Mutational analysis of a nanobody against ribosomal protein uS15

The target is small ribosomal subunit protein uS15 from Methanosarcina acetivorans.

Target sequence: MAKMHTKRKGKSSSTRPIRTDPPEWCKIGADEVTTIVLDLWKQGVSTAEIGMVLRDRYGVPDAKLITGKKVTTILKENNVAPNIPEDLTNLIVKALGLRKHLSVNKKDVHNKRSLNLTESKIRRLVKYYKQEKVLPRDWFYKPETAEMMITR

Starting nanobody, numbered sequentially along the chain: EVQLVESGGGVVQPGGSLRLSCAASGFSFSFSRAYWYRQAAGIERELIASIRGASRIKYVDSVKGRFTISRDNSENTMYLQMNSLRAEDTGLYYCTASRPLLSGDSLDFIEYWGQGTLVTVSS

Co-folded model of the target and the binder:
């Protein structure tokens, strides 16, 4: 009788170290390290912190020794998040902050103009990065979902 | 502060290979236009390879087929793999990059240059 793992349903991966089972995996393999890296990245953990978590919690001193790849290489190869330029990210973060402020302070004409100027810069830079094929042609700045576009 | 630091230069015999590296700090190669230039003694700098966007790569004819430019965005490093080296490849090799700068409605560019790494091809 096959036992079901505690992995996500519909995925074929060995993502979890066996904690209570005596046996088969006292050590973490390459696939498990990769899954841990991807899960930590999804949670917002920086690449430096992922390395420390691997060492401290999982006993993996260097992901490259187990996987043959650095943490950043693992993330790149798995395309976990859109790679958005930092200058564009900074503008989007600024615009989202202004929108949050203005949702409470609706009469702040000064910051409303600042928001309009910031979003104009966002649109200009998005056009450039689409021409350079850094961003996909169908990429859009949508303030309502932009946090998901700029986070890891 | 933005820095580009080249490494990997050295002395090599004709027909040999070298791999140049350009490590960046203060900006990201993944979103930049990046270039390799070389300069032989007493001659103007020559653009020899470029990489733009995701994969738009160009070479000057004299190195096409022998040199390969690449980027590793996870290491924020650009490379130039140089094979089948010839004496005329001798010179200082410079890494450069440019990134966009918004000035009102105008899109301009800032260019950054490394200090260069010396490649000597001699028998």
């Amino acid at each position: 009788m096959a036992k079901m793992h505690t992995k996500r349903k519909g995925k074929s991966s060995s993502t979890r170290p066996i904690r209570t089972d005596p046996p088969e995996w006292c050590k973490i393999g390459a696939d498990e390290v990769t899954t841990i890296v991807l899960d930590l990245w999804k949670q917002g953990v920086s690449t430096a912190e992922i390395g420390m978590v691997l060492r401290d919690r999982y006993g993996v001193p260097d992901a490259k020794l187990i996987t043959g790849k650095k943490v950043t290489t693992i993330l790149k190869e798995n395309n976990v998040a859109p790679n958005i330029p930092e200058d564009l990210t900074n503008l989007i973060v600024k615009a989202l902050g202004l929108r949050k402020h203005l949702s409470v302070n609706k009469k702040d004409v000064h910051n409303k103009r600042s928001l309009n100027l910031t979003e104009s810069k966002i649109r200009r830079l998005v056009k450039y990065y689409k021409q350079e094929k850094v961003l996909p042609r169908d990429w859009f700045y949508k303030p309502e979902t932009a946090e998901m576009m700029i986070t890891r | 502060e933005v820095q580009l630091v080249e490494s990997g230069g050295g002395v090599v015999q004709p027909g040999g290979s070298l791999r140049l590296s350009c490590a960046a700090s203060g900006f990201s190669f993944s979103f930049s236009r990046a270039y390799w230039y070389r300069q032989a003694a007493g001659i103007e700098r020559e653009l020899i390879a470029s990489i733009r966007g995701a994969s738009r790569i160009k070479y000057v004819d004299s190195v096409k087929g022998r040199f390969t430019i690449s980027r590793d965005n996870s290491e924020n490093t650009m490379y130039l793999q140089m094979n089948s080296l010839r004496a005329e490849d001798t010179g200082l090799y410079y890494c450069t990059a440019s990134r966009p700068l918004l000035s009102g409605d105008s899109l301009d560019f800032i260019e950054y240059w490394g200090q260069g790494t010396l490649v000597t091809v001699s028998s």

All structures and binding effects described here are computed predictions rather than measurements.

1. R52S+L101S+S106T+F109L is predicted to leave the nanobody an equally good binder. The mutations remove a positive charge from CDR2 and shrink two hydrophobic side chains in CDR3. Neither design has a reliable placement on the target, and the starting sequence remains the baseline, the best design so far, on which each step builds.

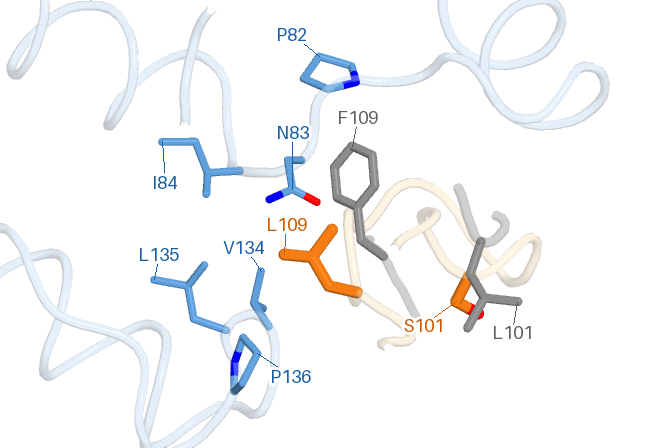
F109L and L101S near target Ile84, Val134 and Leu135, with the old binder overlaid on the new pose (old side chains gray, new orange, target residues blue). The close-ups each come from a single predicted structure, whose polar contacts are dashed; the text goes by what most predictions agree on, which may be fewer bonds.

2. With G53H+R56Q+L107R+F109R, predicted binding weakens. Two hydrophobic CDR3 residues become arginines, which are costly to bury, but without a dependable pose the cause stays open.

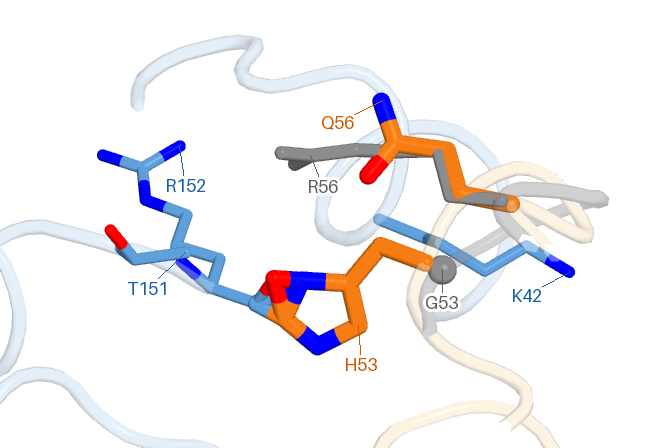
G53H and R56Q near target Lys42, Thr151 and Arg152, with the old binder overlaid.

3. The affinity of S30R+A34L+S106T+F109L is estimated to be lower than the baseline's. Both CDR3 mutations also occur in the neutral step 1, which may implicate the bulkier CDR1 pair, although no reliable contacts support this.

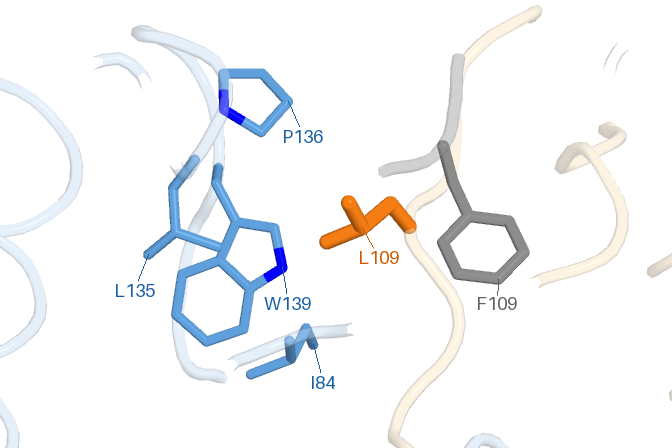
F109L near target Ile84, Leu135, Pro136 and Trp139, with the old binder overlaid.

4. For R52N+A54W+L102V+F109W, the prediction is that binding goes down. Tryptophans add aromatic surface to CDR2 and CDR3, yet the complex remains too uncertain to explain the loss.

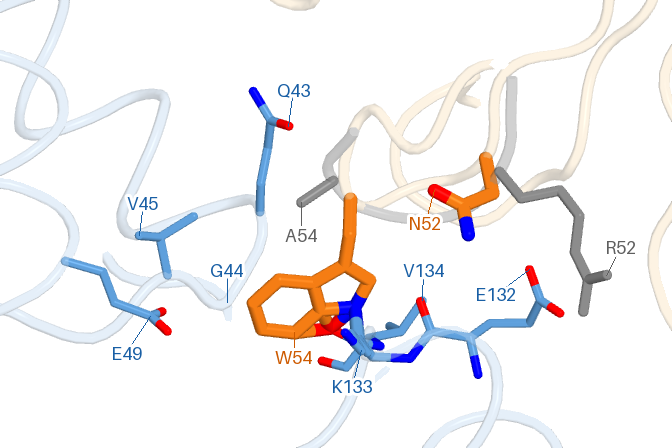
A54W and R52N near target Val45, Glu49 and Glu132, with the old binder overlaid.

5. The computed consequence of S30T+R52S+P100E+L102V is weakened binding. CDR3 trades a rigid, nonpolar proline for a flexible acid, but no trustworthy pose ties the result to any one mutation.

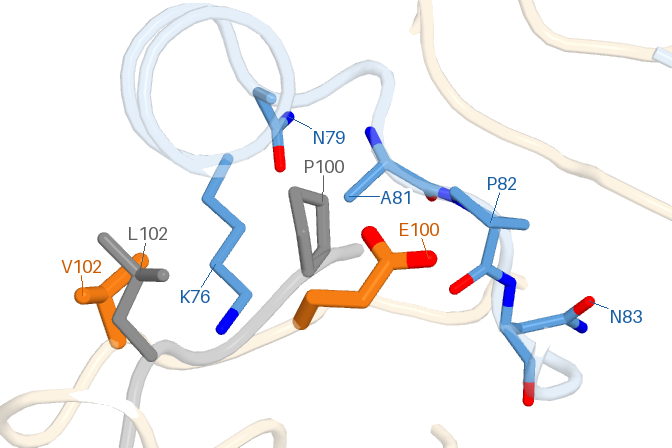
P100E and L102V near target Lys76, Asn79 and Pro82, with the old binder overlaid.

6. When F31R+R52K+D105E is evaluated, the result is a looser predicted binder than the baseline. Two mutations conserve charge, while F31R replaces a CDR1 aromatic ring with a cation. That is the sharpest chemical change, though its contacts cannot be established.

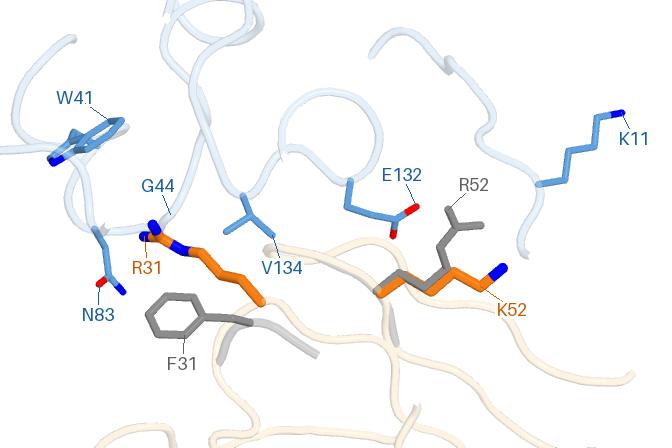
F31R and R52K near target Asn83, Glu132 and Val134, with the old binder overlaid.

7. F31Y+S98A+G104A+D105P is expected to leave the nanobody a weaker binder. Losing glycine and gaining proline restricts the CDR3 backbone, which may exclude useful loop shapes, but the binding mode is still unresolved.

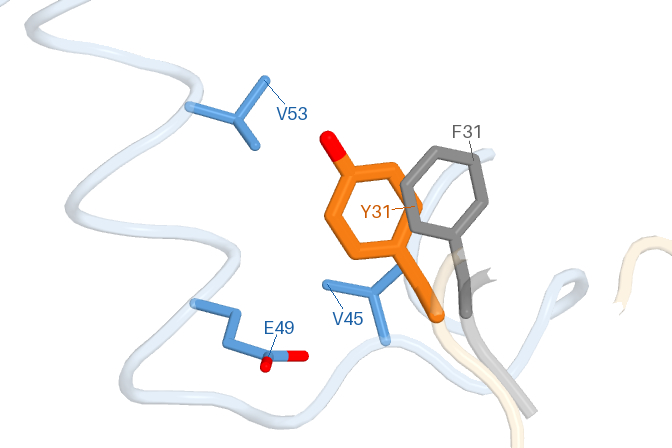
F31Y near target Val45, Glu49 and Val53, with the old binder overlaid.

8. With F29I+A34L+R56I+L102F, predicted binding improves. A defined pose emerges, in which Phe102 of CDR3 lies against target Lys121 and Leu125. An aromatic ring suits this helical surface, where leucine and the hydrocarbon stem of lysine offer nonpolar packing. Binder Ile29, Leu34 and Ile56 make no lasting target contact but may shape the loops, so Phe102 cannot take sole credit. All four mutations enter the baseline.

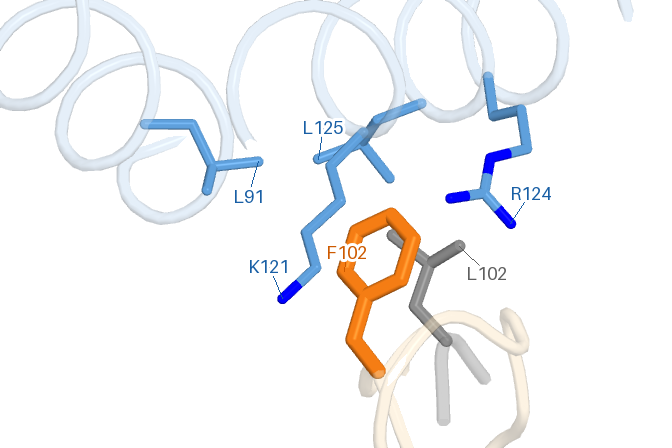
L102F with target Leu91, Lys121, Arg124 and Leu125.

9. The estimated affinity of S32L+A54G+R99K+D108R is probably lower than the baseline's. In CDR2, Ala54 only grazes target Glu132, whereas Gly54 forms a backbone-to-backbone hydrogen bond with it. The pose shifts, bringing binder Phe27 against target Glu86 and Asp87 and letting the binder's Ser28 backbone bond to Glu86. The other mutated positions have no stable contacts before or after, so the contacts do not explain the apparent loss.

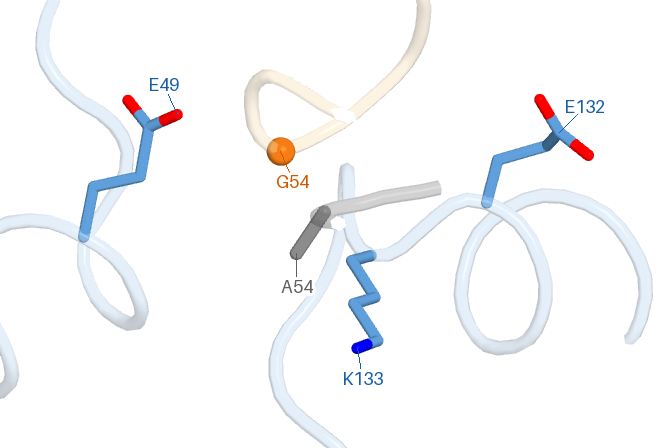
A54G with target Glu49, Glu132 and Lys133.

10. For A54G+S106T+F109L+E111Y, the prediction is flat. In a shifted pose, the binder's Gly54 and Ser55 backbones hydrogen-bond to target Glu49. Binder Phe31 meets target Ile84, and binder Arg52 bonds to the target's Gln131 backbone. In CDR3, Leu109 rests on target Tyr128 as phenylalanine does, Thr106 only skims target Arg124, and Tyr111 is unengaged. The rearrangement brings no net gain, and the baseline stands.

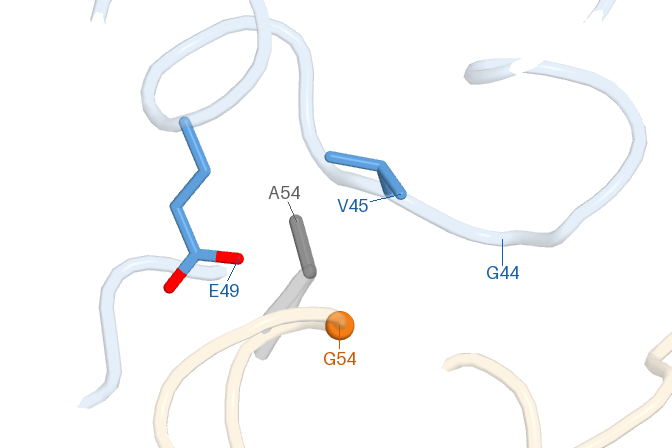
A54G near target Gly44, Val45 and Glu49, with the old binder overlaid.

11. The modelled consequence of A54G+F102L+S106G+E111R is weakened binding. The pose moves, with binder Gly54 bonding to the target's Glu132 backbone and binder Ile56 packing against that residue. The backbones of CDR3 Gly104 and Gly106 bond to target Arg124, Leu102 keeps the ring's packing partners, and Arg111 finds no steady partner. Added flexibility or a smaller side chain at 102 might outweigh the new bonds, but the contacts alone do not account for the decline.

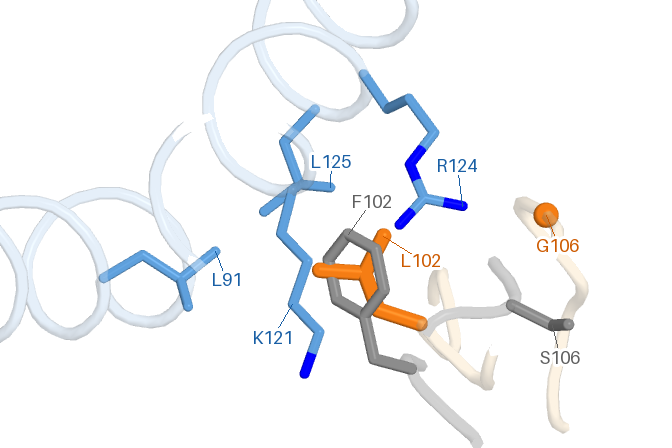
F102L and S106G with target Leu91, Lys121, Arg124 and Leu125.

12. When R33Q+G53R+S106E+F109V is evaluated, it is predicted to bind about as tightly as the baseline, which is retained. Binder Arg33's salt bridge with target Glu132 gives way to hydrogen bonds from Gln33 to target Tyr128 and Glu132. As the pose shifts, binder Arg53 engages target Lys133, and binder Phe31 settles against target Ala81, Pro82 and Ile84. These gains may offset the lost ion pair. In CDR3, Val109 still meets target Tyr128, and Glu106 hardly reaches target Arg124.

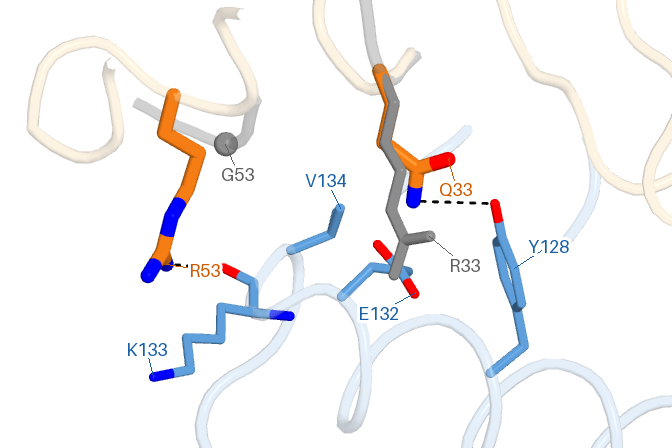
R33Q and G53R near target Tyr128, Glu132 and Lys133, with the old binder overlaid.

13. S30Q+S32L+A54G+D108R is predicted to leave the nanobody a stronger binder. As in step 9, the pose shifts, binder Gly54 bonds to the target's Glu132 backbone, and binder Phe27 and Ser28 engage the target around Glu86. Binder Gln30, like serine, merely brushes target Val134, while Leu32 and Arg108 lack steady contacts. This variant differs from step 9 only in having Gln30 and keeping Arg99, so one or both presumably explain the better result. It becomes the baseline.

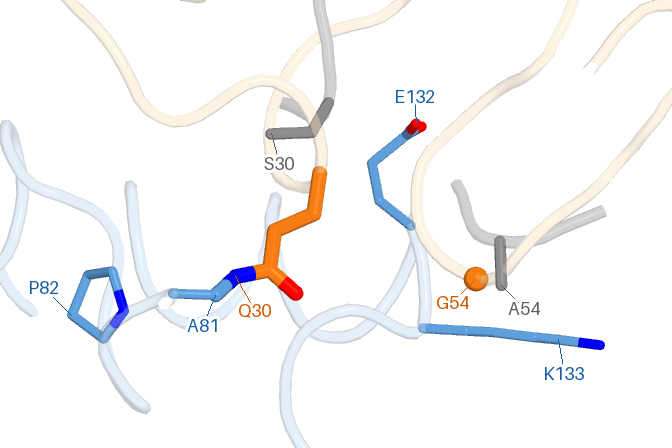
A54G and S30Q with target Ala81, Pro82, Glu132 and Lys133.

14. With F31Y+G54A+F102L+F109L, predicted binding holds steady. Binder Tyr31 keeps the ring's packing against target Ile84, Pro85 and Val134, adding hydrogen bonds to Asn83 and the Ile84 backbone. Binder Ala54 forfeits glycine's backbone bond, and Arg33 loses a bond to target Tyr128. Both new leucines retain their predecessors' partners. Binder Asp105 switches from target Arg124 to Ser120, while binder Leu107 gains packing against Arg124 and Tyr128. Gains and losses appear to cancel, and the baseline is unchanged.

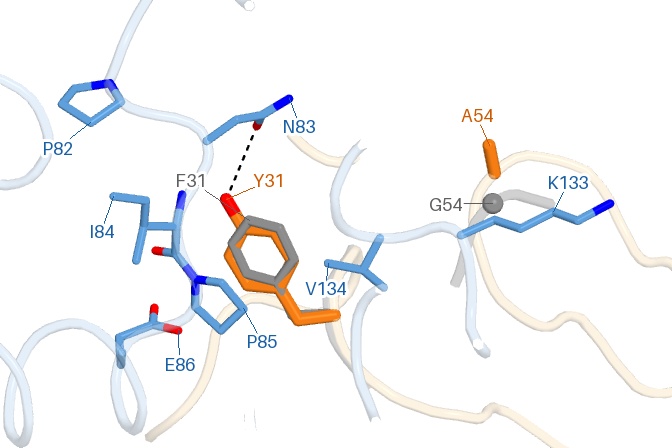
F31Y and G54A with target Asn83, Ile84, Pro85, Lys133 and Val134.

15. The estimated affinity of Q30R+R52T+G54A+F109L is probably below the baseline's. CDR2 loses both the Arg52 salt bridge and the Gly54 backbone bond to target Glu132, while binder Arg33 and Phe102 release target Tyr128 and Leu125, respectively. In exchange, binder Arg30 bonds to target Asn83, binder Arg99 pairs with target Asp87, and binder Ala54 and Leu107 gain packing. Since step 14 tolerates G54A+F109L, a plausible cause is that short, neutral threonine cannot replace arginine beside Glu132, though Q30R may contribute.

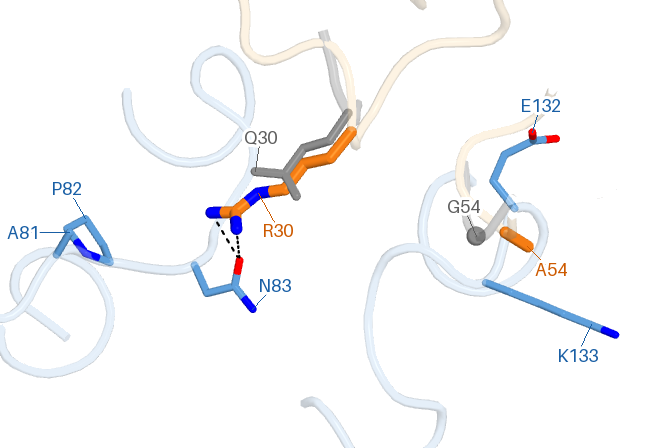
G54A and Q30R with target Asn83, Glu132 and Lys133.

16. For S103D+F109L+E111Y, predicted binding is slightly up. In CDR3, Leu109 preserves the packing against target Tyr128, and positions 103 and 111 have no persistent contact before or after. Binder Arg99 gains a salt bridge with target Asp87, while binder Phe102 leaves target Leu125. The bridge may help, although it also forms in step 15 without an overall gain. All three mutations are carried forward.

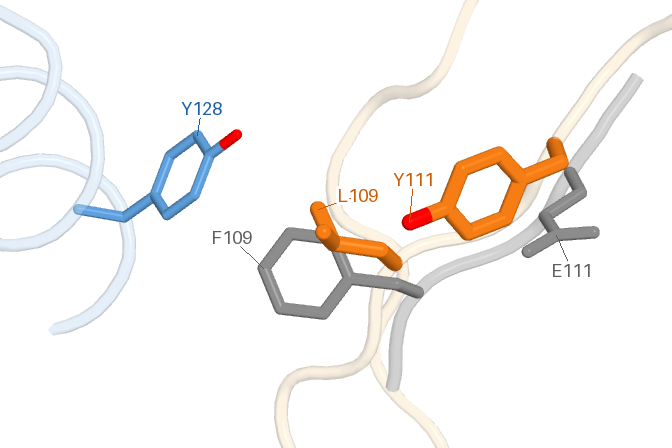
F109L and E111Y with target Tyr128.

17. The computed consequence of G54A+F102L+D105P+R108D is greatly weakened binding. In the baseline, binder Gly54 bonds to target Glu132, binder Phe102 covers target Lys121 and Arg124, and the binder's Asp105 backbone bonds to Arg124. The variant can no longer be placed reliably. Because step 14 tolerates G54A+F102L and step 8 achieves a pose with Asp108, distortion of CDR3 by Pro105 is a reasonable suspect. The charge reversal or the combination could also be responsible.

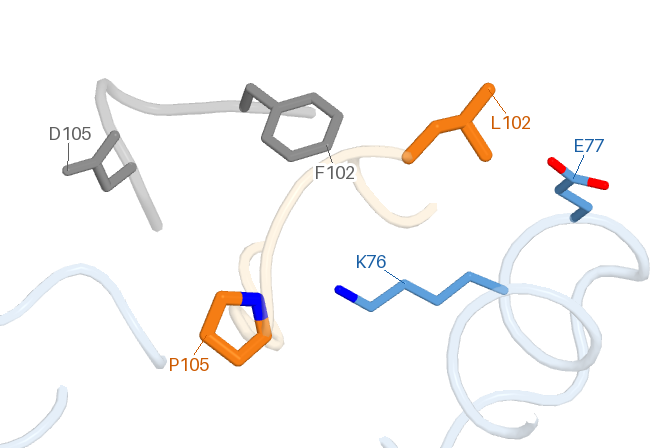
F102L and D105P near target Lys76 and Glu77, with the old binder overlaid.

The best design overall comes from step 16 and carries F29I+S30Q+S32L+A34L+A54G+R56I+L102F+S103D+D108R+F109L+E111Y. It is predicted to bind far better than the starting nanobody, with moderate confidence in the modelled interface.

Final sequence: EVQLVESGGGVVQPGGSLRLSCAASGFSIQFLRLYWYRQAAGIERELIASIRGGSIIKYVDSVKGRFTISRDNSENTMYLQMNSLRAEDTGLYYCTASRPLFDGDSLRLIYYWGQGTLVTVSS

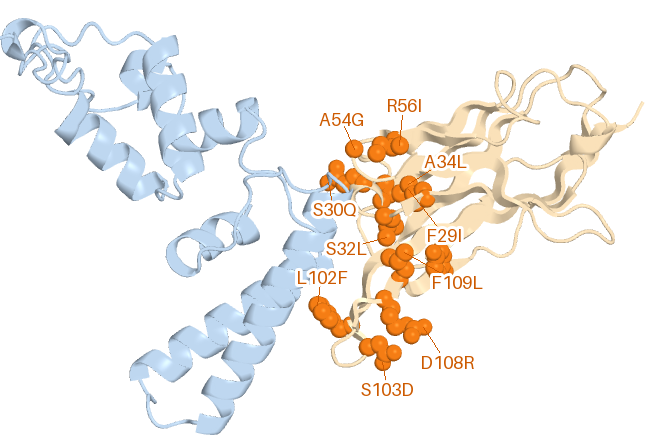
The final complex, with the target pale blue, the binder pale orange and side chains that differ from the start as orange spheres.

The predictions favor a binder that covers two nonpolar patches on uS15. On the helical patch, binder Pro100 meets target Leu125, Tyr128 and Tyr129, flanked by binder Phe102, Leu107 and Leu109. Position 109 keeps its contact as phenylalanine, leucine or valine, while phenylalanine is the safer choice at 102, although leucine can pack there. The target's loop patch of Asn83, Ile84, Pro85 and Val134 suits an aromatic ring at binder position 31.

They also favor polar partners for the target's acids: binder Arg33, Arg52 and the Gly54 backbone for Glu132, binder Arg99 for Asp87, and binder Ser28 for Glu86, with Phe27 packed alongside. Changes to avoid include proline at binder position 105, charged replacements at 31, 100, 107 or 109, and probably loss of the Arg52 salt bridge. Each preference is inferred from grouped mutations, and added contacts alone do not ensure stronger predicted binding.